# Nanobody mutations against an SHSP domain-containing protein

The target is an SHSP domain-containing protein from Candidatus Schekmanbacteria.

Target sequence: MDIYDKKPEEGIMDFEEFFDRFHNFVRHSRFSLEAVWRPSIDIVESDEEVIIFAELAGVNKSEVEITYKDGILRLRGNRKQPYAQNKKKFTQLEIEHGRFERLIKIEEKINAEEISVNLEEGILKIRLPFKERRKIIKVEIEE

Starting nanobody, numbered sequentially along the chain: QVQLQESGGGLVQPGGSLRLSCAASGTNFSDRAIGWYRQAPGKERELVASIFESDTKLYAESVEGRFTISRDNVKNTLYLQMNSLKPEDTAMYYCRDKRTNSWGQGTQVTVSS

In silico complex, binder last:
């Protein structure tokens, strides 16, 4: 198969054109609004809870804030640059810094009183227990 | 057994500020998930803010940006700084240790002109 068997815009040109459009889109608007980066996230569900993992290497634990209301969890914080202000020149800059945010929608009802959060070795772990199971079992929780 | 005592409530005008304190006795507070909860008359108790063992913080959306949870590990005390108070913040505020499910007796916050 030869690249020129198809119109350039339908094959290779499509990829190049897509890349240029995506690159320009990212550069022009959405990241400039608040200089926000978005941590990578895994979401795992079981019968009893949702667990969210977020990659937050280098983030100070005290600067992580989580807000939860009616099925929407907001993860916010800040990652500071690790280098001194009077640096020479920067040769390569790829690590994202500054304020970050993720919005995560959770369809199941969550027992917000029992949410737990842990940040270790740069991985944030948020456990969100479902509300329904907690109510069924509460009769035996008197201590 | 952990024993918790809240203080710092009171009457304040809308837009005002209060700082609630929760003193703990019976164990070291610093490695615990501890939180603030509130209950207005006729409503269910709701989470206001929690600080976890890792010092990460959780806030209810209704108080985000206005309230700040913190703790002083030396004084074994949990704090809630409440700014820009609204009438909707009127409630009895409780401190809770999640590990032992221990609650304080609460402190009343009333926001009224």
């Amino acid at each position: 198969m030869d690249i020129y068997d198809k119109k350039p815009e339908e094959g290779i040109m499509d990829f190049e054109e897509f890349f240029d459009r995506f690159h320009n889109f990212v550069r022009h608007s959405r990241f400039s609004l608040e200089a926000v980066w978005r941590p990578s996230i895994d979401i795992v569900e079981s019968d009893e809870e949702v667990i969210i993992f977020a990659e937050l290497a280098g983030v100070n634990k005290s600067e992580v804030e989580i807000t939860y209301k009616d099925g929407i969890l907001r993860l916010r914080g800040n990652r500071k640059q690790p280098y001194a202000q009077n640096k020479k020149k920067f040769t390569q800059l790829e690590i994202e810094h500054g304020r970050f945010e993720r919005l995560i929608k959770i369809e199941e009802k969550i027992n917000a009183e029992e949410i737990s959060v842990n940040l270790e070795e740069g991985i944030l772990k948020i456990r969100l227990p479902f509300k329904e199971r907690r109510k069924i079992i509460k009769v035996e929780i008197e201590e | 057994q952990v024993q918790l005592q809240e203080s710092g409530g009171g009457l304040v005008q809308p837009g005002g500020s209060l700082r609630l304190s929760c003193a703990a006795s019976g164990t070291n507070f610093s490695d615990r998930a501890i939180g603030w909860y509130r209950q207005a008359p006729g409503k269910e108790r709701e989470l206001v803010a929690s600080i976890f063992e890792s010092d990460t913080k959780l806030y209810a959306e209704s108080v985000e940006g206005r309230f700040t949870i913190s703790r002083d590990n030396v004084k074994n005390t949990l704090y809630l700084q409440m700014n820009s108070l609204k009438p909707e913040d009127t409630a009895m505020y409780y401190c809770r240790d999640k590990r032992t499910n221990s609650w304080g007796q609460g402190t009343q916050v009333t926001v009224s002109s």

All structures and binding changes described here are computational predictions, not experimental observations.

## Design 1: F29I and K98Q

Q: True or false: F29I with K98Q weakens the nanobody's predicted binding.

A: False, it is predicted to bind more strongly, and this design becomes the current lead. Binder position 29, in CDR1, makes no lasting contact with either side chain. In CDR3, K98 hydrogen-bonds to the backbone of target E113 and I115, while the neutral Q98 keeps only the bond to I115. These contacts do not explain the gain, and this comparison alone cannot credit either mutation.

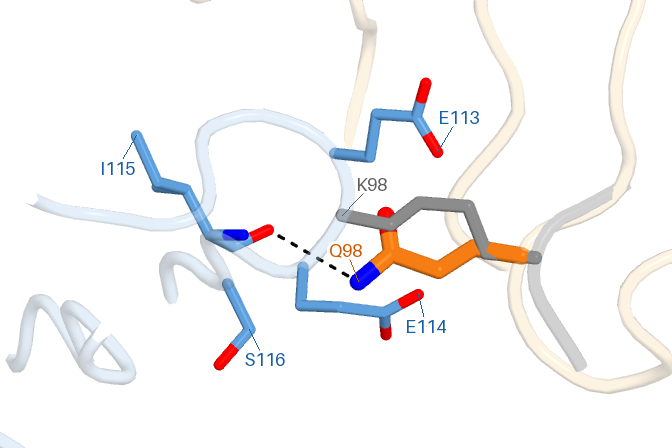
K98Q beside target E113, E114, I115 and S116, with the old side chain in gray, the new one in orange and target residues in blue. The close-ups each come from a single predicted structure, whose polar contacts are dashed; a bond that most other predictions lack is treated as absent in the text.

## Design 2: E53L

Q: Is E53L a neutral change for predicted binding?

A: No, it is computed to be highly detrimental, and the current lead stays. Binder E53, in CDR2, has no persistent contact with the target, yet with leucine there the complex cannot be modelled reliably. The contacts offer no explanation, though swapping a charge for a hydrophobic group may disturb the loop.

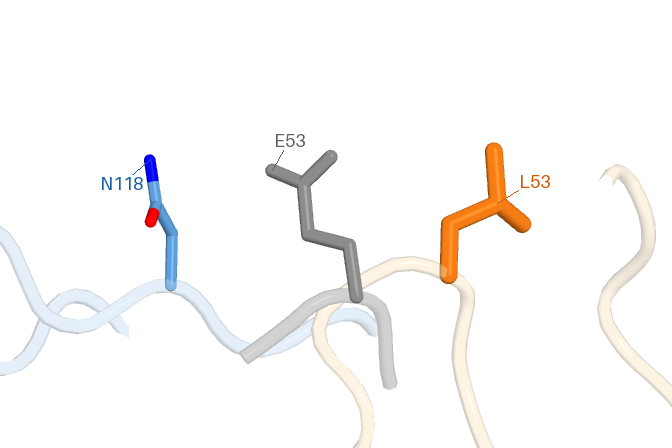
E53L near target N118.

## Design 3: D55N and K57Y

Q: Could you tell me whether D55N with K57Y is expected to make a weaker binder?

A: Yes, a much weaker one in the prediction, so neither mutation is kept. In the current lead's CDR2, D55 rests against target S62, and K57 forms backbone-to-backbone hydrogen bonds with target V64 and I66. The variant has no dependable binding position. Both mutations remove a charge and tyrosine adds a ring, but their effects cannot be separated.

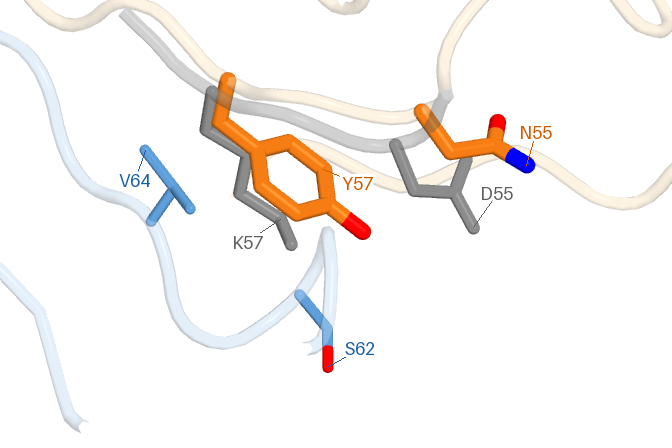
K57Y and D55N near target S62 and V64.

## Design 4: F52N and E53P

Q: True or false: F52N with E53P lowers the predicted affinity.

A: True, it is predicted to fall sharply, and the current lead stands. Binder F52, in CDR2, lies across target I115, S116 and V117, while E53 makes no regular contact. The variant's placement is too uncertain to give new contacts. Asparagine gives up a broad hydrophobic face and proline restricts the backbone, so either could be responsible.

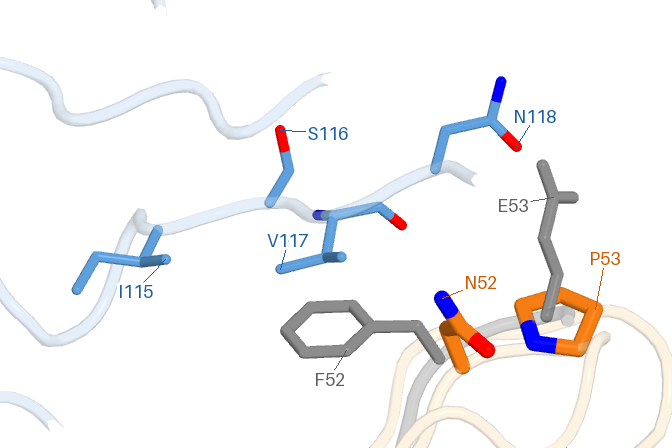
F52N and E53P, with the variant laid onto the earlier design's pose, beside target I115, S116, V117 and N118.

## Design 5: T56I

Q: Is T56I neutral as far as modelled binding goes?

A: No, it is predicted to be beneficial, and this design becomes the current lead. Binder T56, in CDR2, touches target V64 and V117. Isoleucine keeps both and also reaches target K61 and L119, while binder R96 settles against target E113. Replacing a hydroxyl with a larger hydrocarbon branch probably suits this mostly hydrophobic patch.

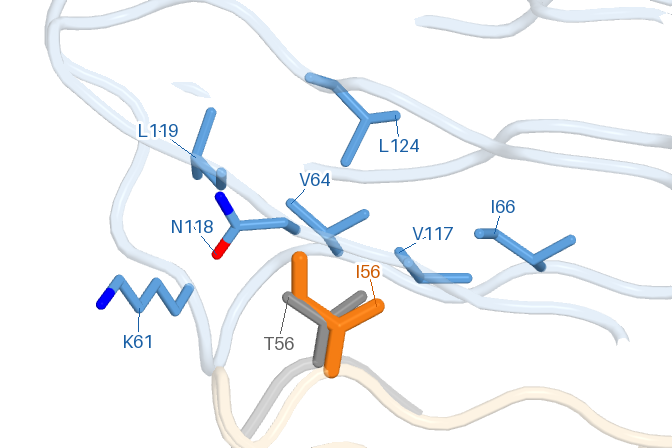
T56I among target K61, V64, V117 and L119.

## Design 6: Y59R

Q: I wonder, does Y59R make this a weaker binder in the prediction?

A: Not weaker, just about equivalent as computed, so Y59 stays. This CDR2 tyrosine leans on target E65, and arginine forms a salt bridge with it instead. Both keep the backbone hydrogen bonds to target I66 and Y68. The charge pair may simply compensate for the lost ring contact.

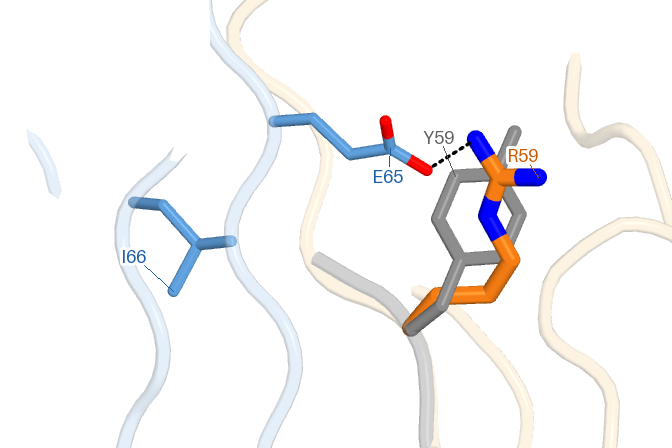
Y59R beside target E65 and I66.

## Design 7: Q98K

Q: True or false: Q98K is predicted to weaken binding.

A: True, modelled binding becomes weaker, and Q98 is retained. Glutamine hydrogen-bonds to the backbone of target I115. Lysine does too, and adds a backbone bond and contact with target E114, while binder R96 loses its packing against target E113.

This reversal isolates one mutation from design 1 and favors glutamine, despite the acidic target residues nearby. Lysine may compete with the similarly charged R96 for that part of the target.

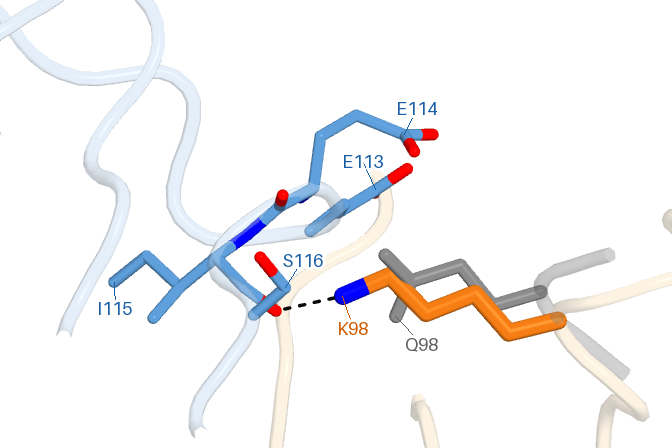
Q98K beside target E113, E114, I115 and S116.

## Design 8: F52L and Y59T

Q: Is the pair F52L and Y59T neutral for computed binding?

A: No, it is predicted to be very detrimental, and both are dropped. Binder F52 covers target I115, S116 and V117, but leucine reaches only V117. Binder T59 preserves the backbone bonds to target I66 and Y68 but loses tyrosine's contact with E65. Both smaller side chains cover less of the target, a plausible cause that this pair cannot pin on either one.

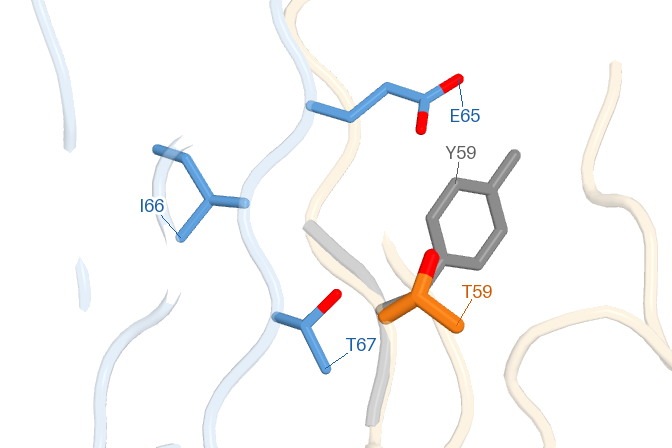
Y59T near target E65, I66 and T67.

## Design 9: D31G

Q: Might you tell me if D31G weakens the expected binding?

A: It does not; predicted binding is about the same, and the current lead keeps D31. Neither aspartate nor glycine at this CDR1 position engages the target consistently, which probably explains why removing the side chain matters so little.

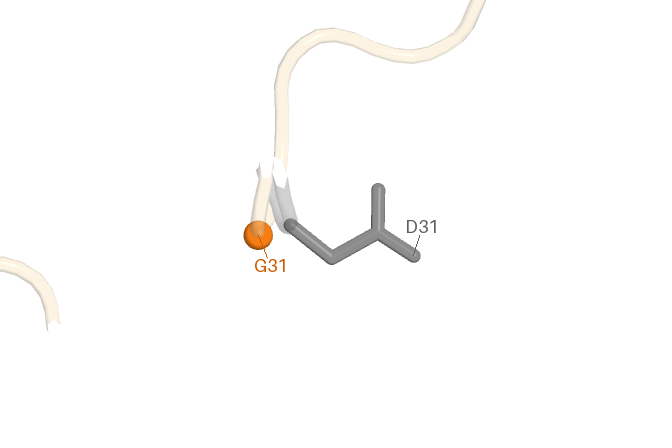
D31G, with no target residue close enough to be drawn.

## Design 10: S54I

Q: True or false: S54I gives a weaker binder in the model.

A: True, predicted binding weakens, so the mutation is set aside. Binder S54, in CDR2, touches target K61 and hydrogen-bonds to the backbone of target V117. Isoleucine gives up these interactions and lies against target V117, N118 and L119, while binder R96 loses its packing with target E113. A bulky, branched residue may fit this part of the loop poorly, even though it finds hydrophobic partners.

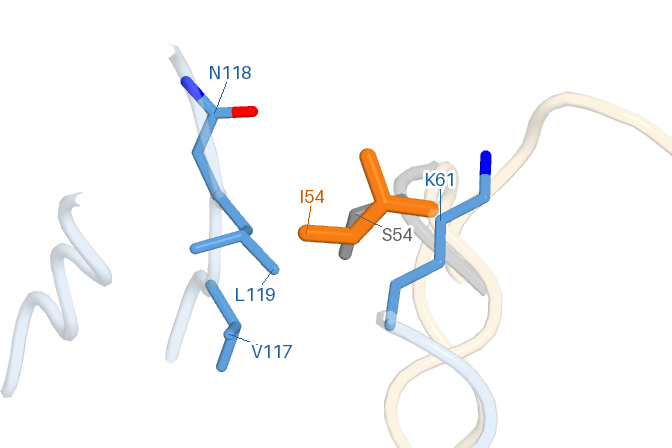
S54I among target K61, V117, N118 and L119.

## Design 11: F52W and K57Q

Q: Do F52W and K57Q together leave predicted binding unchanged?

A: No, they are computed to be strongly detrimental, and the current lead remains. There, binder F52 covers target I115 to V117, and the K57 backbone bonds to target I66. The variant yields no trustworthy complex. Tryptophan may be too large for the site, but the change at position 57 could also be the cause.

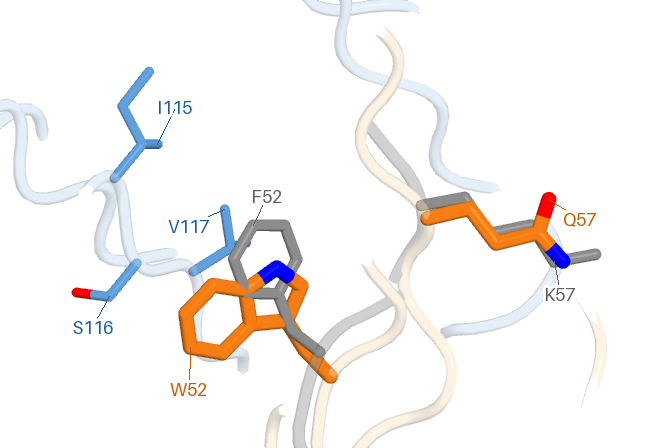
F52W and K57Q, with target I115, S116 and V117.

## Design 12: L58Y

Q: I was wondering whether L58Y is predicted to make a weaker binder.

A: Yes, far weaker in the model, so L58 is kept. This CDR2 leucine nestles against target I66 and I115. Tyrosine keeps both, adds target T67 and Y68, and hydrogen-bonds to the Y68 backbone.

Elsewhere, binder Y59 loses its backbone bond to target Y68, binder R45 its salt bridge to target E113, and binder E61 its contact with target T67. The larger ring seems to make its new contacts at the expense of the surrounding fit.

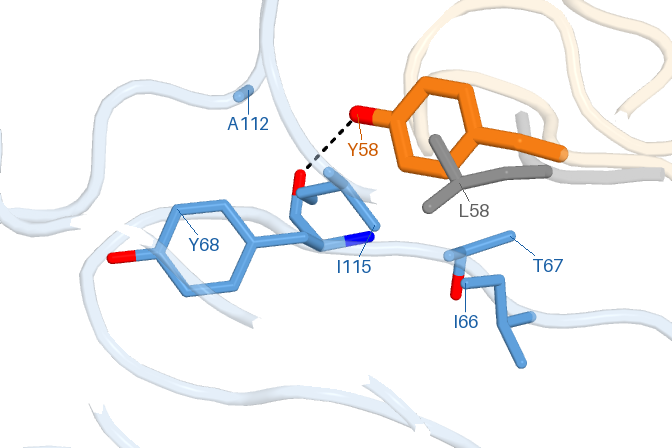
L58Y among target I66, T67, Y68 and I115.

## Design 13: S54G and I56L

Q: True or false: S54G with I56L reduces modelled affinity.

A: False, predicted binding is stronger, and this design becomes the current lead. Binder G54 loses serine's hydrogen bond to target V117 and only grazes target K61. Binder L56 keeps isoleucine's contacts with target K61, V64, V117 and L119, and extends to N118 and L124. A more flexible loop or wider hydrophobic contact could explain the gain, but this comparison cannot tell which.

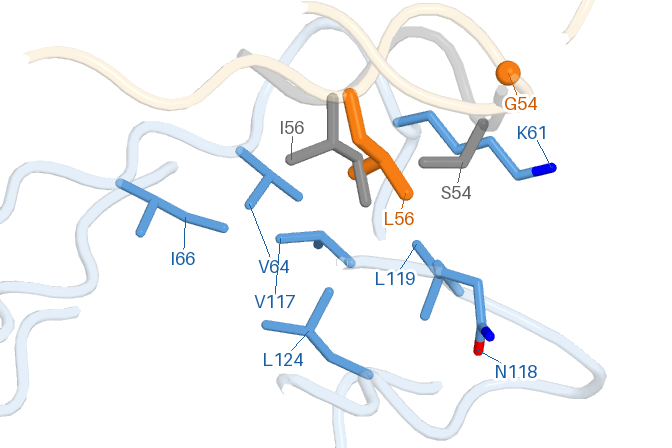
I56L and S54G near target K61, V64, V117, N118, L119 and L124.

## Design 14: L56I

Q: Is L56I a neutral change for expected binding?

A: No, it is predicted to be beneficial, giving a new current lead. Binder I56 keeps leucine's contacts with target K61, V64, V117 and N118, but not L119 or L124. Nearby, binder E53 gains a salt bridge with target K61, G54 forms a backbone hydrogen bond with target S62, and D55 touches S62. Isoleucine appears to let the whole loop seat better.

This design differs from design 5 only by S54G, so the predictions also favor glycine over serine when position 56 is isoleucine.

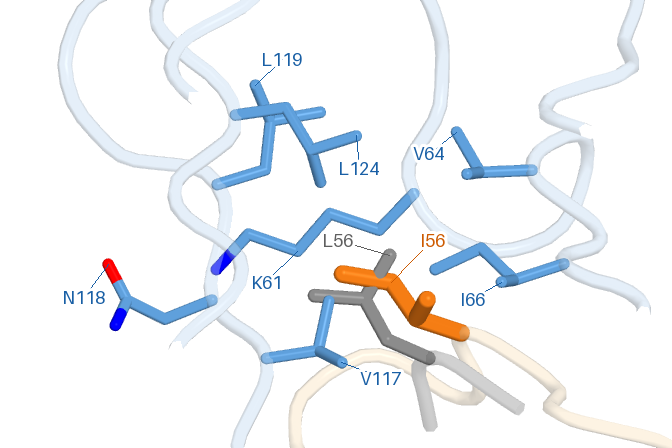
L56I among target K61, V64, V117, N118, L119 and L124.

## Design 15: F52L

Q: Could you say whether F52L alone weakens predicted binding?

A: Yes, it is computed to be much weaker, and F52 stays. Leucine touches target V117 but loses phenylalanine's contacts with I115 and S116. The binder's E53 salt bridge to target K61 and G54 backbone bond to target S62 also disappear. The flat ring probably both covers the target strand and positions the loop, and its loss could be enough to explain design 8.

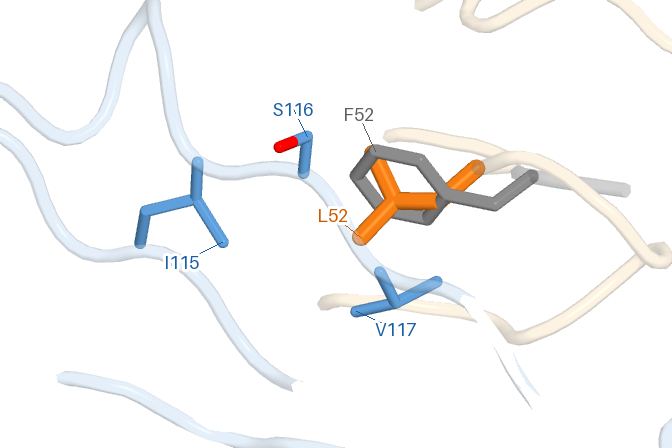
F52L beside target I115, S116 and V117.

## The final design

Design 14 is the best overall, carrying F29I, S54G, T56I and K98Q. It is predicted to bind far better than the starting nanobody, with a confidently modelled interface.

Final sequence: QVQLQESGGGLVQPGGSLRLSCAASGTNISDRAIGWYRQAPGKERELVASIFEGDIKLYAESVEGRFTISRDNVKNTLYLQMNSLKPEDTAMYYCRDQRTNSWGQGTQVTVSS

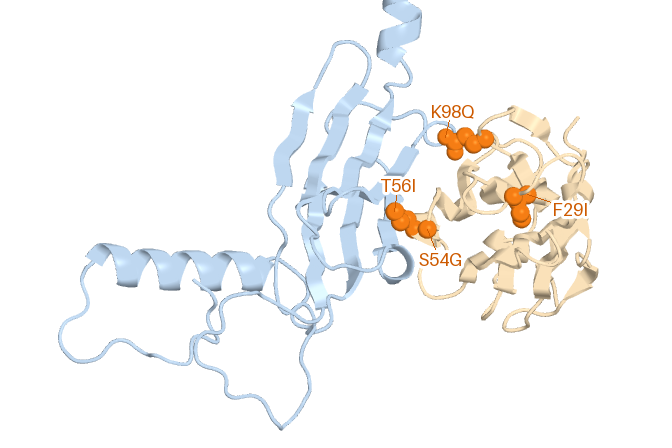
The whole final complex, with the target in pale blue, the binder in pale orange and side chains that differ from the start as orange spheres.

## What this target wants from a binder

The predictions favor an interface carried by CDR2. The backbones of binder K57 and Y59 pair with the target strand at V64, I66 and Y68, and hydrophobic side chains need the right shape. That means phenylalanine at 52 over target I115 to V117, isoleucine at 56 against V64 and V117, and leucine at 58 against I66 and I115. Glycine is preferred at 54, and glutamate at 53 can pair with target K61. Position 59 accepts tyrosine or arginine beside target E65.

Around target E113 to I115, the modelled interface uses binder R45 and R96 for salt bridges, Y37 and W103 for packing, and neutral glutamine at 98. Framework E44 and E64 pair with target K131 and R76. These positions, apart from 98, are not varied here.

The predictions argue against leucine at 52 or 53, isoleucine at 54, tyrosine at 58 and lysine at 98. Mutations at 55 and 57, and asparagine or tryptophan at 52, appear only in poorly performing pairs, so their individual costs are unknown. Above all, the predictions favor side chains that preserve their neighbors' fit over those that simply touch more of the target.